The starting design was a 124-residue nanobody (VHH), modelled against the lamin tail domain (LTD) of human Lamin-B2, a protein of the nuclear lamina. All structures and binding outcomes described here were computed, and none was measured.

Target sequence: FHLAQQASASGSVSIEEIDLEGKFVQLKNNSDKDQSLGNWRIKRQVLEGEEIAYKFTPKYILRAGQMVTVWAAGAGVAHSPPSTLVWKGQSSWGTGESFRTVLVNADGEEVAMRTVKK

Starting nanobody: QVQLVESGGGLVQAGGSLRLSCAASRYTLSTATTAWFRRAPGKEREFVAAITAYRSKTYYADSVKGRFTISRDHAKNTVSLQMNSLRPEDTAVYYCAIRQRVRFSTSAEDYDYWGQGTRVTVSA

In silico complex, binder last:
Amino acid sequence: FHLAQQASASGSVSIEEIDLEGKFVQLKNNSDKDQSLGNWRIKRQVLEGEEIAYKFTPKYILRAGQMVTVWAAGAGVAHSPPSTLVWKGQSSWGTGESFRTVLVNADGEEVAMRTVKK
Amino acid sequence: QVQLVESGGGLVQAGGSLRLSCAASRYTLSTATTAWFRRAPGKEREFVAAITAYRSKTYYADSVKGRFTISRDHAKNTVSLQMNSLRPEDTAVYYCAIRQRVRFSTSAEDYDYWGQGTRVTVSA
């Protein structure tokens, strides 16, 4: 059993942790300054399946040094902003042999990624 | 800024009990894993107990199982460590720490925020 992950970030916010059972995606602000994630998206694709995307609300701010966890609705977690967000209507982030997660800023630029290959 | 303040330390005879408390400001403890670590004189910090956000699972070091109980009070935004049947080898500075990642860890370097510690001394 071998798990490989590759990750990169061009700015201050990284994709810090991904649940292999599709329950959540977690971001971290690695800087000492607050970062607006308003209208940013987390996009996820499992193998060659359809891409899904979670959109942050226009006023969301990820504070310096903090993390936010975006849970799929099926995980049974209560919504508790700012650190715990629930993606209503999306039962799972998906799981499979290979999947790719990207963070896209408000301008449509990919600014962080994480791939998993089981 | 996130601040953690431990309290409840002190001097106690072997076989006695203490209750430690960790209060957080500018962070909701129910959304993350809170753990207790301790550092005995001349030793490195070691894991004692943790309570996770997801499903409120509890974990204990083997040396404290059955004697220590970790709990969280959401209304007070505190995490407590009830320490019973104390032994001289439990003498240490006890630290409260927060891990923002969902995956559990017993390694001190994986924790993001730390309190300044509270001293526990257990006399023979």

Numbering runs sequentially along each chain, not by an antibody scheme. The binder's CDR3 loop lay against the target's strands, where its Gln100 made a backbone hydrogen bond to target Gln26, bonded to the backbones of Gly65 and Met67, and rested against Gln66 and Met67. Binder Arg101 formed a salt bridge with target Glu16. The backbones of binder Val102 and Arg103 bonded to target Glu17, with the valine side chain against target Phe24 and Trp71. Around these, binder Thr31 hydrogen-bonded to target Ser83, binder Tyr54 lay on target Trp71 and Val77, and binder Tyr113 bonded to the backbone of target Gly65.

Each candidate was made from, and compared with, the best design so far, called the parent sequence.

Candidate 1 carried T28I/A53Q, and predicted binding improved. Neither original residue had a steady target contact. Ile28 in CDR1 now grazed target Ser80 and Pro81, Gln53 in CDR2 just reached target Trp71, and binder Thr31 gained packing against target Thr84. The longer side chains may have filled out the rim of the interface, although their contributions were not separated. Both were carried forward.

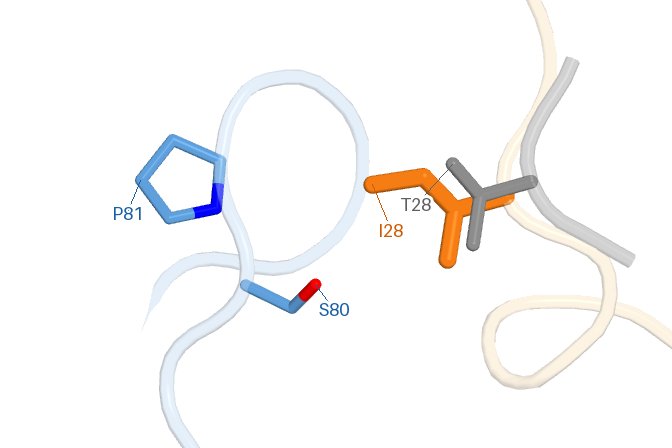
T28I beside target Ser80 and Pro81, with the old side chain in gray, the new one in orange and target residues in blue. In every panel, a dashed line is a polar contact in that particular model; some don't hold up in repeat predictions, and the text doesn't count them.

Candidate 2, S56G/T106S, reduced predicted binding. Neither position held a steady target contact before or after. Elsewhere, binder Gln1 gained a hydrogen bond to target Arg63, and binder Thr31 lost its packing against Thr84. These indirect shifts did not clearly explain the result, and the parent sequence stayed.

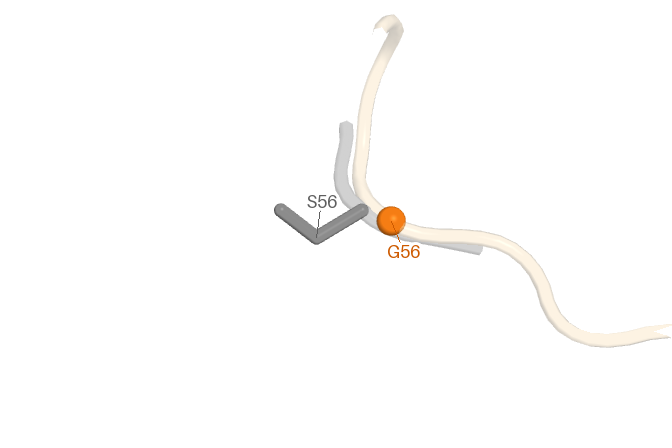
S56G, with no target residue near enough to be drawn.

With I28T/V102I, candidate 3 showed reduced predicted binding. Ile102 kept the valine's contacts with target Glu17, Phe24 and Trp71 and also reached Thr69. Thr28 gave up the light touch on target Ser80 and Pro81, and binder Thr31 no longer packed against Thr84. Either mutation could have been responsible, and neither was kept.

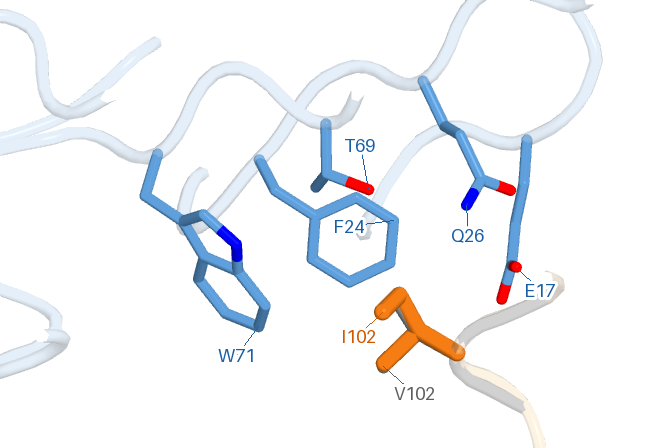
V102I among target Glu17, Phe24, Gln26, Thr69 and Trp71.

Candidate 4 combined I28T/T31V/T106D and was set aside with reduced predicted binding. Valine resembles threonine in shape but has no hydroxyl, so Val31 rested against target Ser83 without the former hydrogen bond. Thr28 lost touch with the target loop, binder Arg101 lost packing against target Glu17, and Asp106 made no steady contact. The missing hydroxyl was one plausible cost among several.

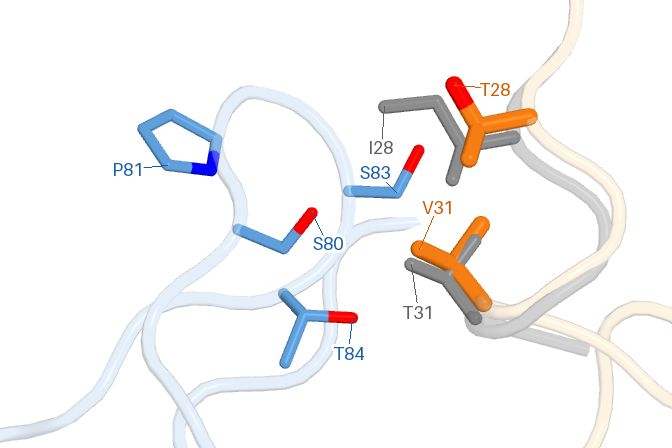
T31V and I28T near target Ser80, Pro81, Ser83 and Thr84.

Candidate 5 introduced T31S/S56G/T106S, which improved predicted binding. Thr31 had bonded to target Ser83 and packed against Thr84, whereas Ser31 hydrogen-bonded to Thr84. Binder positions 56 and 106 still made no steady contact. Because S56G/T106S alone had been unfavorable on the same parent sequence, the comparison pointed to T31S, perhaps because shedding a methyl group let the hydroxyl settle into a better position. All three mutations were carried forward.

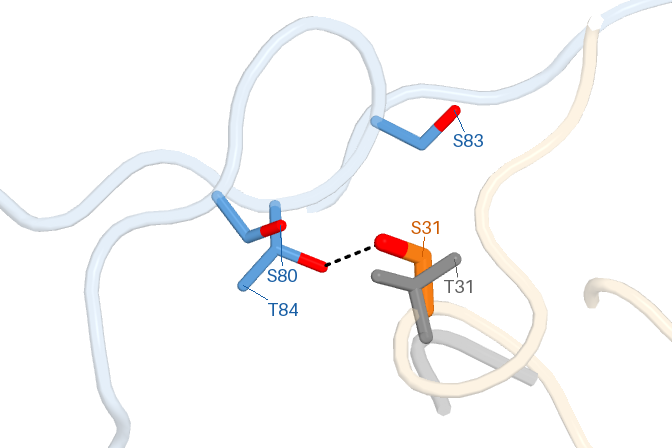
T31S beside target Ser80, Ser83 and Thr84.

For candidate 6, Y27F/S31Y/V102H, predicted binding was greatly reduced. In the parent sequence, Tyr27 lay against target Gln66, Ser31 bonded to Thr84, and Val102 met Phe24 and Trp71. The candidate could not be placed reliably, so its own contacts were uncertain. Rings at positions 31 and 102 may have crowded sites that had held small side chains.

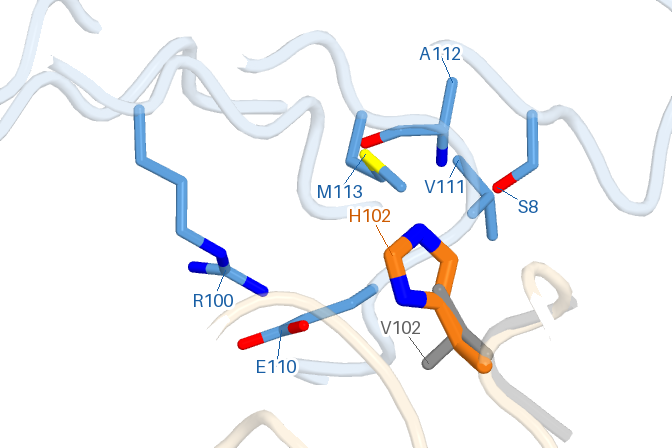
V102H, with the parent overlaid on the candidate's pose, near target Ser8, Arg100, Glu110, Val111, Ala112 and Met113.

Candidate 7 made the reversions I28T/Q53A, and predicted binding fell sharply. Ile28 had brushed target Ser80, Pro81 and Pro82, but Thr28 reached only Ser80, and Ala53 lost the glutamine's light contact with target Thr69 and Trp71. Binder Tyr54 gained hydrogen bonds to Trp71 and Thr84 while leaving Lys23, and binder Arg101 lost packing against Glu17. Together, Ile28 and Gln53 seemed to matter more than their faint contacts suggested, and both stayed.

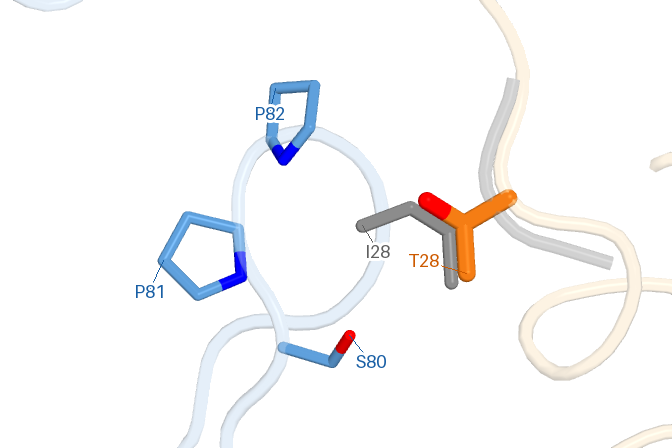
I28T alongside target Ser80, Pro81 and Pro82.

Y54R/V102F, in candidate 8, greatly reduced predicted binding and left no dependable pose. Binder Tyr54 had covered target Lys23, Trp71 and Val77, and binder Val102 had also met Trp71. A positive charge near Lys23, or a large ring in the valine's place, could have disrupted this mostly nonpolar patch.

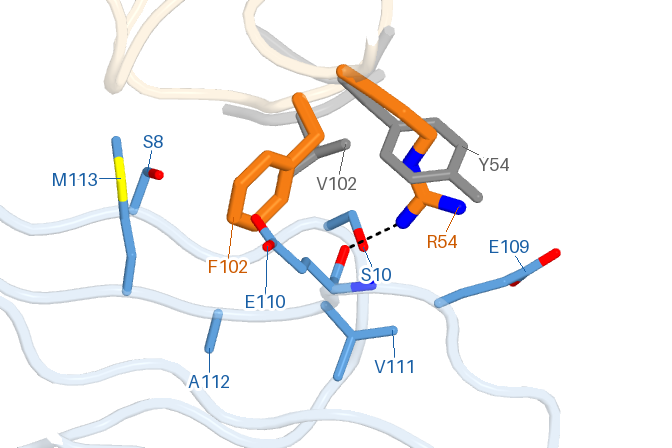
V102F and Y54R, with the parent overlaid on the candidate's pose, near target Ser8, Ser10 and Glu109 through Met113.

Candidate 9 carried S30G/R103H, and predicted binding was reduced. Position 30 had no steady contact in either form. His103 replaced the arginine's backbone hydrogen bond to target Glu17 with a side-chain bond and packing. Binder Tyr54 gained contact with target Ala75, while binder Arg101 lost packing against Glu17. That loss, or a more flexible CDR1, may have outweighed the gains, and the pair was dropped.

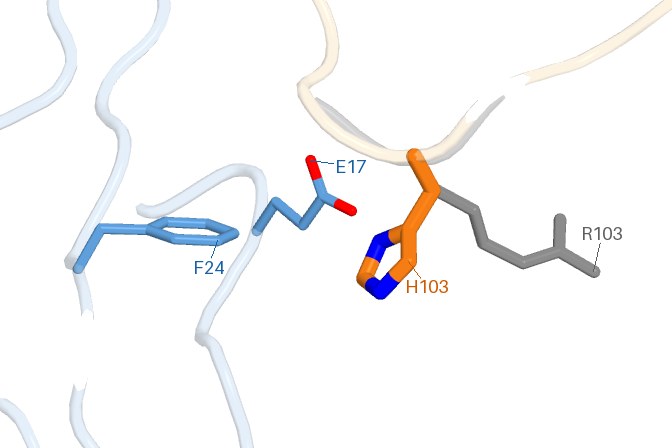
R103H next to target Glu17 and Phe24.

Candidate 10, Y27E/S31H, brought a large reduction in predicted binding. It removed the aromatic ring that lay on target Gln66 and the small hydroxyl that bonded to target Thr84. No trustworthy pose emerged, so the effects of the new charge and the added bulk could not be told apart.

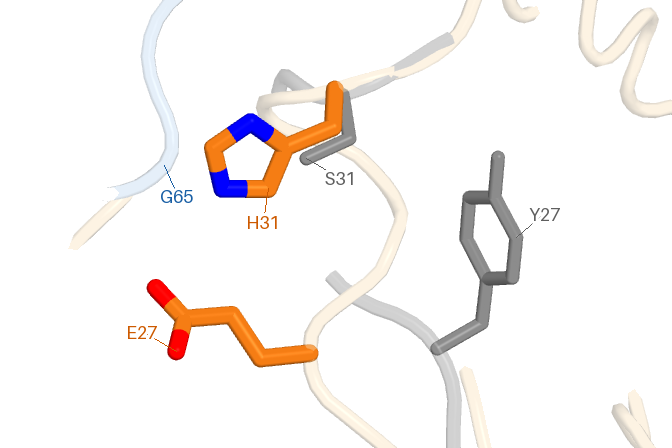
S31H and Y27E, with the parent overlaid on the candidate's pose, near target Gly65.

In candidate 11, S31Q/R103N strongly reduced predicted binding. Gln31 exchanged the bond to target Thr84 for bonds to Ser80 and Ser83. Asn103 kept the backbone bond to target Glu17 and added a side-chain bond and packing. The contacts did not explain the drop, though new polar bonds do not always repay the cost of displacing water and fixing a flexible side chain.

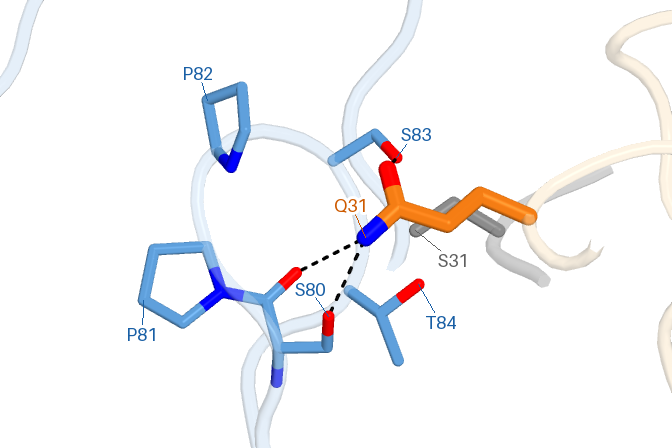
S31Q beside target Ser80 through Thr84.

Candidate 12 carried S31L/Q100H/Y113L, and predicted binding was much reduced, with the pose left uncertain. Leu31 had no hydroxyl to offer target Thr84, and histidine probably could not reproduce the bonds from binder Gln100 to the backbones of target Gly65 and Met67. Binder Tyr113 had only grazed Gly65 and Gln66 in this parent sequence, but its replacement could also have contributed.

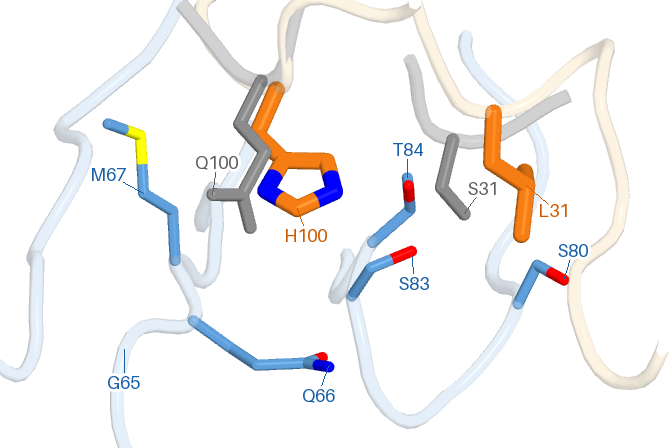
Q100H and S31L with target Gly65, Gln66, Met67, Ser80, Ser83 and Thr84.

With S31T/Q53L/V102F in candidate 13, predicted binding dropped steeply, and the binder had no reliable placement. Binder Gln53 and Val102 had both bordered target Trp71, and Ser31 had bonded to Thr84. Crowding by Phe102 would fit both this result and candidate 8, although that mutation was not tested alone.

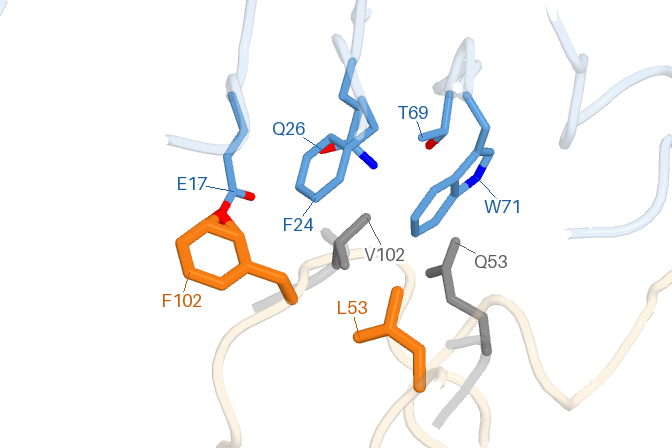
V102F and Q53L among target Glu17, Phe24, Gln26, Thr69 and Trp71.

Candidate 14, I28L/Q100W, greatly reduced predicted binding. No pose was credible enough to read contacts from. Leucine changed only the branching of a residue at the rim, whereas tryptophan put a bulky indole where a slim amide had bonded to target Gly65 and Met67. Chemistry made Q100W the likelier cause, without isolating it.

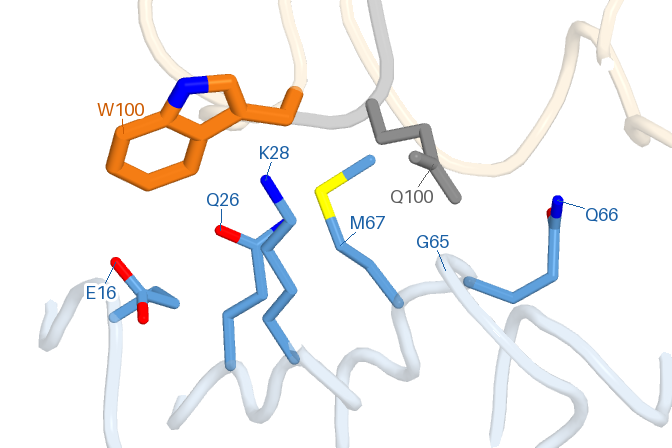
Q100W among target Glu16, Gln26, Lys28, Gly65, Gln66 and Met67.

Candidate 15 combined S30A/S31V/Q53A, and the reduction in predicted binding was large. Binder Ser30 had no steady contact, but the other mutations removed the hydroxyl that bonded to target Thr84 and the side chain that reached Thr69 and Trp71. The pose was unreliable, so weakened support from both CDR1 and CDR2 remained an inference.

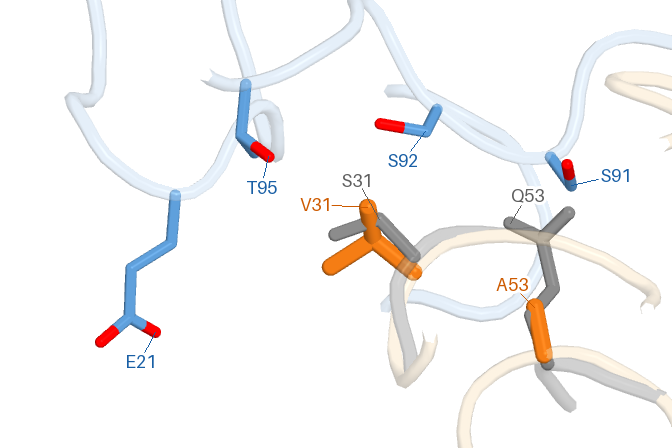
S31V and Q53A, with the parent overlaid on the candidate's pose, near target Glu21, Ser91, Ser92 and Thr95.

Candidate 16 carried T33N/R103H, and predicted binding improved. His103 packed against target Glu17 and bonded to it through the side chain, where arginine had used its backbone. Position 33 made no steady contact either way. Unlike in candidate 9, binder Arg101 kept its packing against Glu17. The value of histidine may therefore have depended on the accompanying mutation, or Asn33 may have helped indirectly. Both entered the parent sequence.

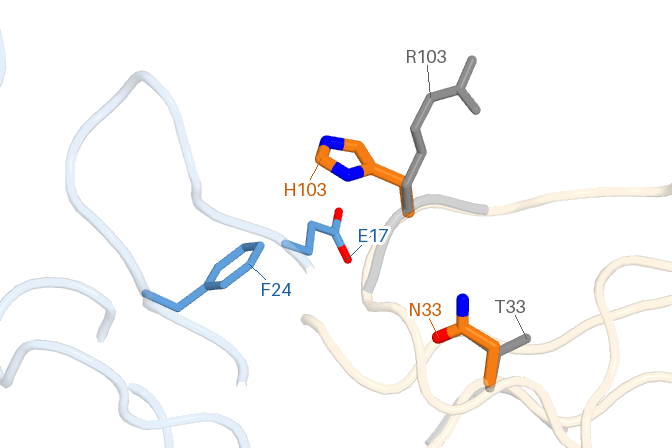
R103H and T33N with target Glu17 and Phe24.

For candidate 17, Q53L/Q100Y/R101K, predicted binding was sharply reduced and no convincing pose was found. Binder Arg101 had formed salt bridges with both target Glu16 and Glu17, which lysine's single ammonium group might span less easily. Tyr100 also removed the amide that engaged the target backbone, and Leu53 changed a light contact near Trp71, so no single cause was established.

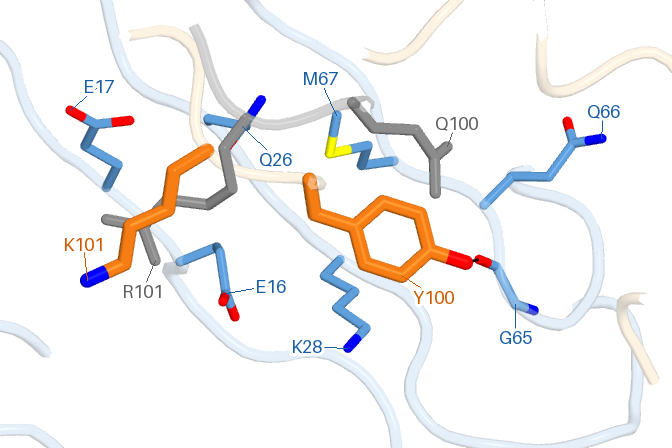
Q100Y and R101K among target Glu16, Glu17, Gln26, Lys28 and Gly65 through Met67.

Candidate 18, S30G/S31T/H103T, reduced predicted binding. Gly30 lost a faint contact with target Ser80, and Thr31 lay against Ser83 and Thr84 without the serine's hydrogen bond. Thr103 bonded to target Glu17 but lacked the histidine's packing. Binder Tyr27 also left target Gln66, and binder Tyr54 lost a bond to the backbone of Ala75. Several small losses may have added up.

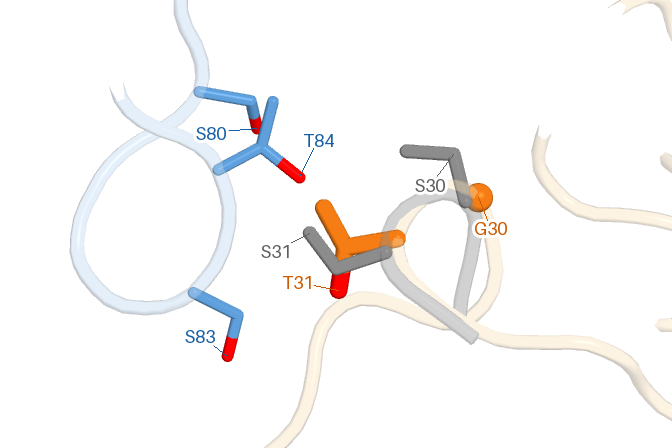
S31T and S30G near target Ser80, Ser83 and Thr84.

Q100H/Y113Q, in candidate 19, greatly reduced predicted binding. His100 kept the backbone bond to target Gln26 and the packing against Met67, but lost the bonds to the backbones of Gly65 and Met67. Gln113 lost the tyrosine's bond to Gly65. Binder Tyr27 came away from Gln66, and Arg101 lost packing against target Glu16 and Met67 while gaining a bond to the Glu16 backbone. The pair appeared to loosen this whole stretch, and neither mutation was kept.

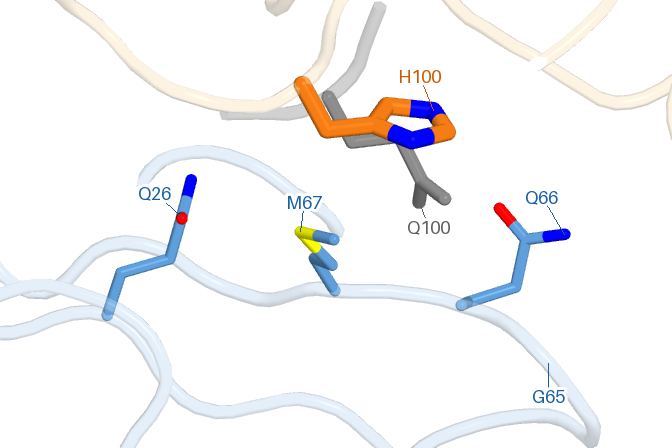
Q100H beside target Gln26, Gly65, Gln66 and Met67.

The best design overall was candidate 16, carrying T28I/T31S/T33N/A53Q/S56G/R103H/T106S relative to the start. Its predicted binding was greatly improved over the starting design, and its interface was modelled with confidence.

Final nanobody: QVQLVESGGGLVQAGGSLRLSCAASRYILSSANTAWFRRAPGKEREFVAAITQYRGKTYYADSVKGRFTISRDHAKNTVSLQMNSLRPEDTAVYYCAIRQRVHFSSSAEDYDYWGQGTRVTVSA

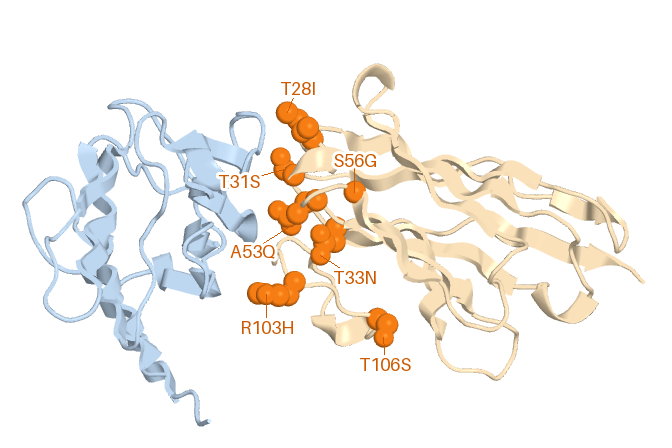
The final complex, with the target in pale blue, the binder in pale orange and side chains that differ from the start as orange spheres.

The predictions favored a binder anchored by CDR3 positions 100 to 103. Gln100 supplied an amide for the backbones of target Gly65 and Met67, Arg101 a positive group spanning target Glu16 and Glu17, and Val102 a compact nonpolar side chain for target Phe24 and Trp71. His103 bonded to and packed against Glu17, but was favored only alongside Asn33.

Around that core, the models preferred a small hydroxyl at binder position 31 for target Thr84, and Ile28 with Gln53 at the rim. Binder tyrosines completed the surface, with Tyr27 on target Gln66, Tyr54 over Lys23, Trp71 and Val77, and Tyr113 bonded to Gly65. The predictions argued against rings at position 100, anything larger than valine at 102, bulky or nonpolar residues at 31, and replacing Arg101 or these tyrosines, although all of those changes were tested only in combination with others.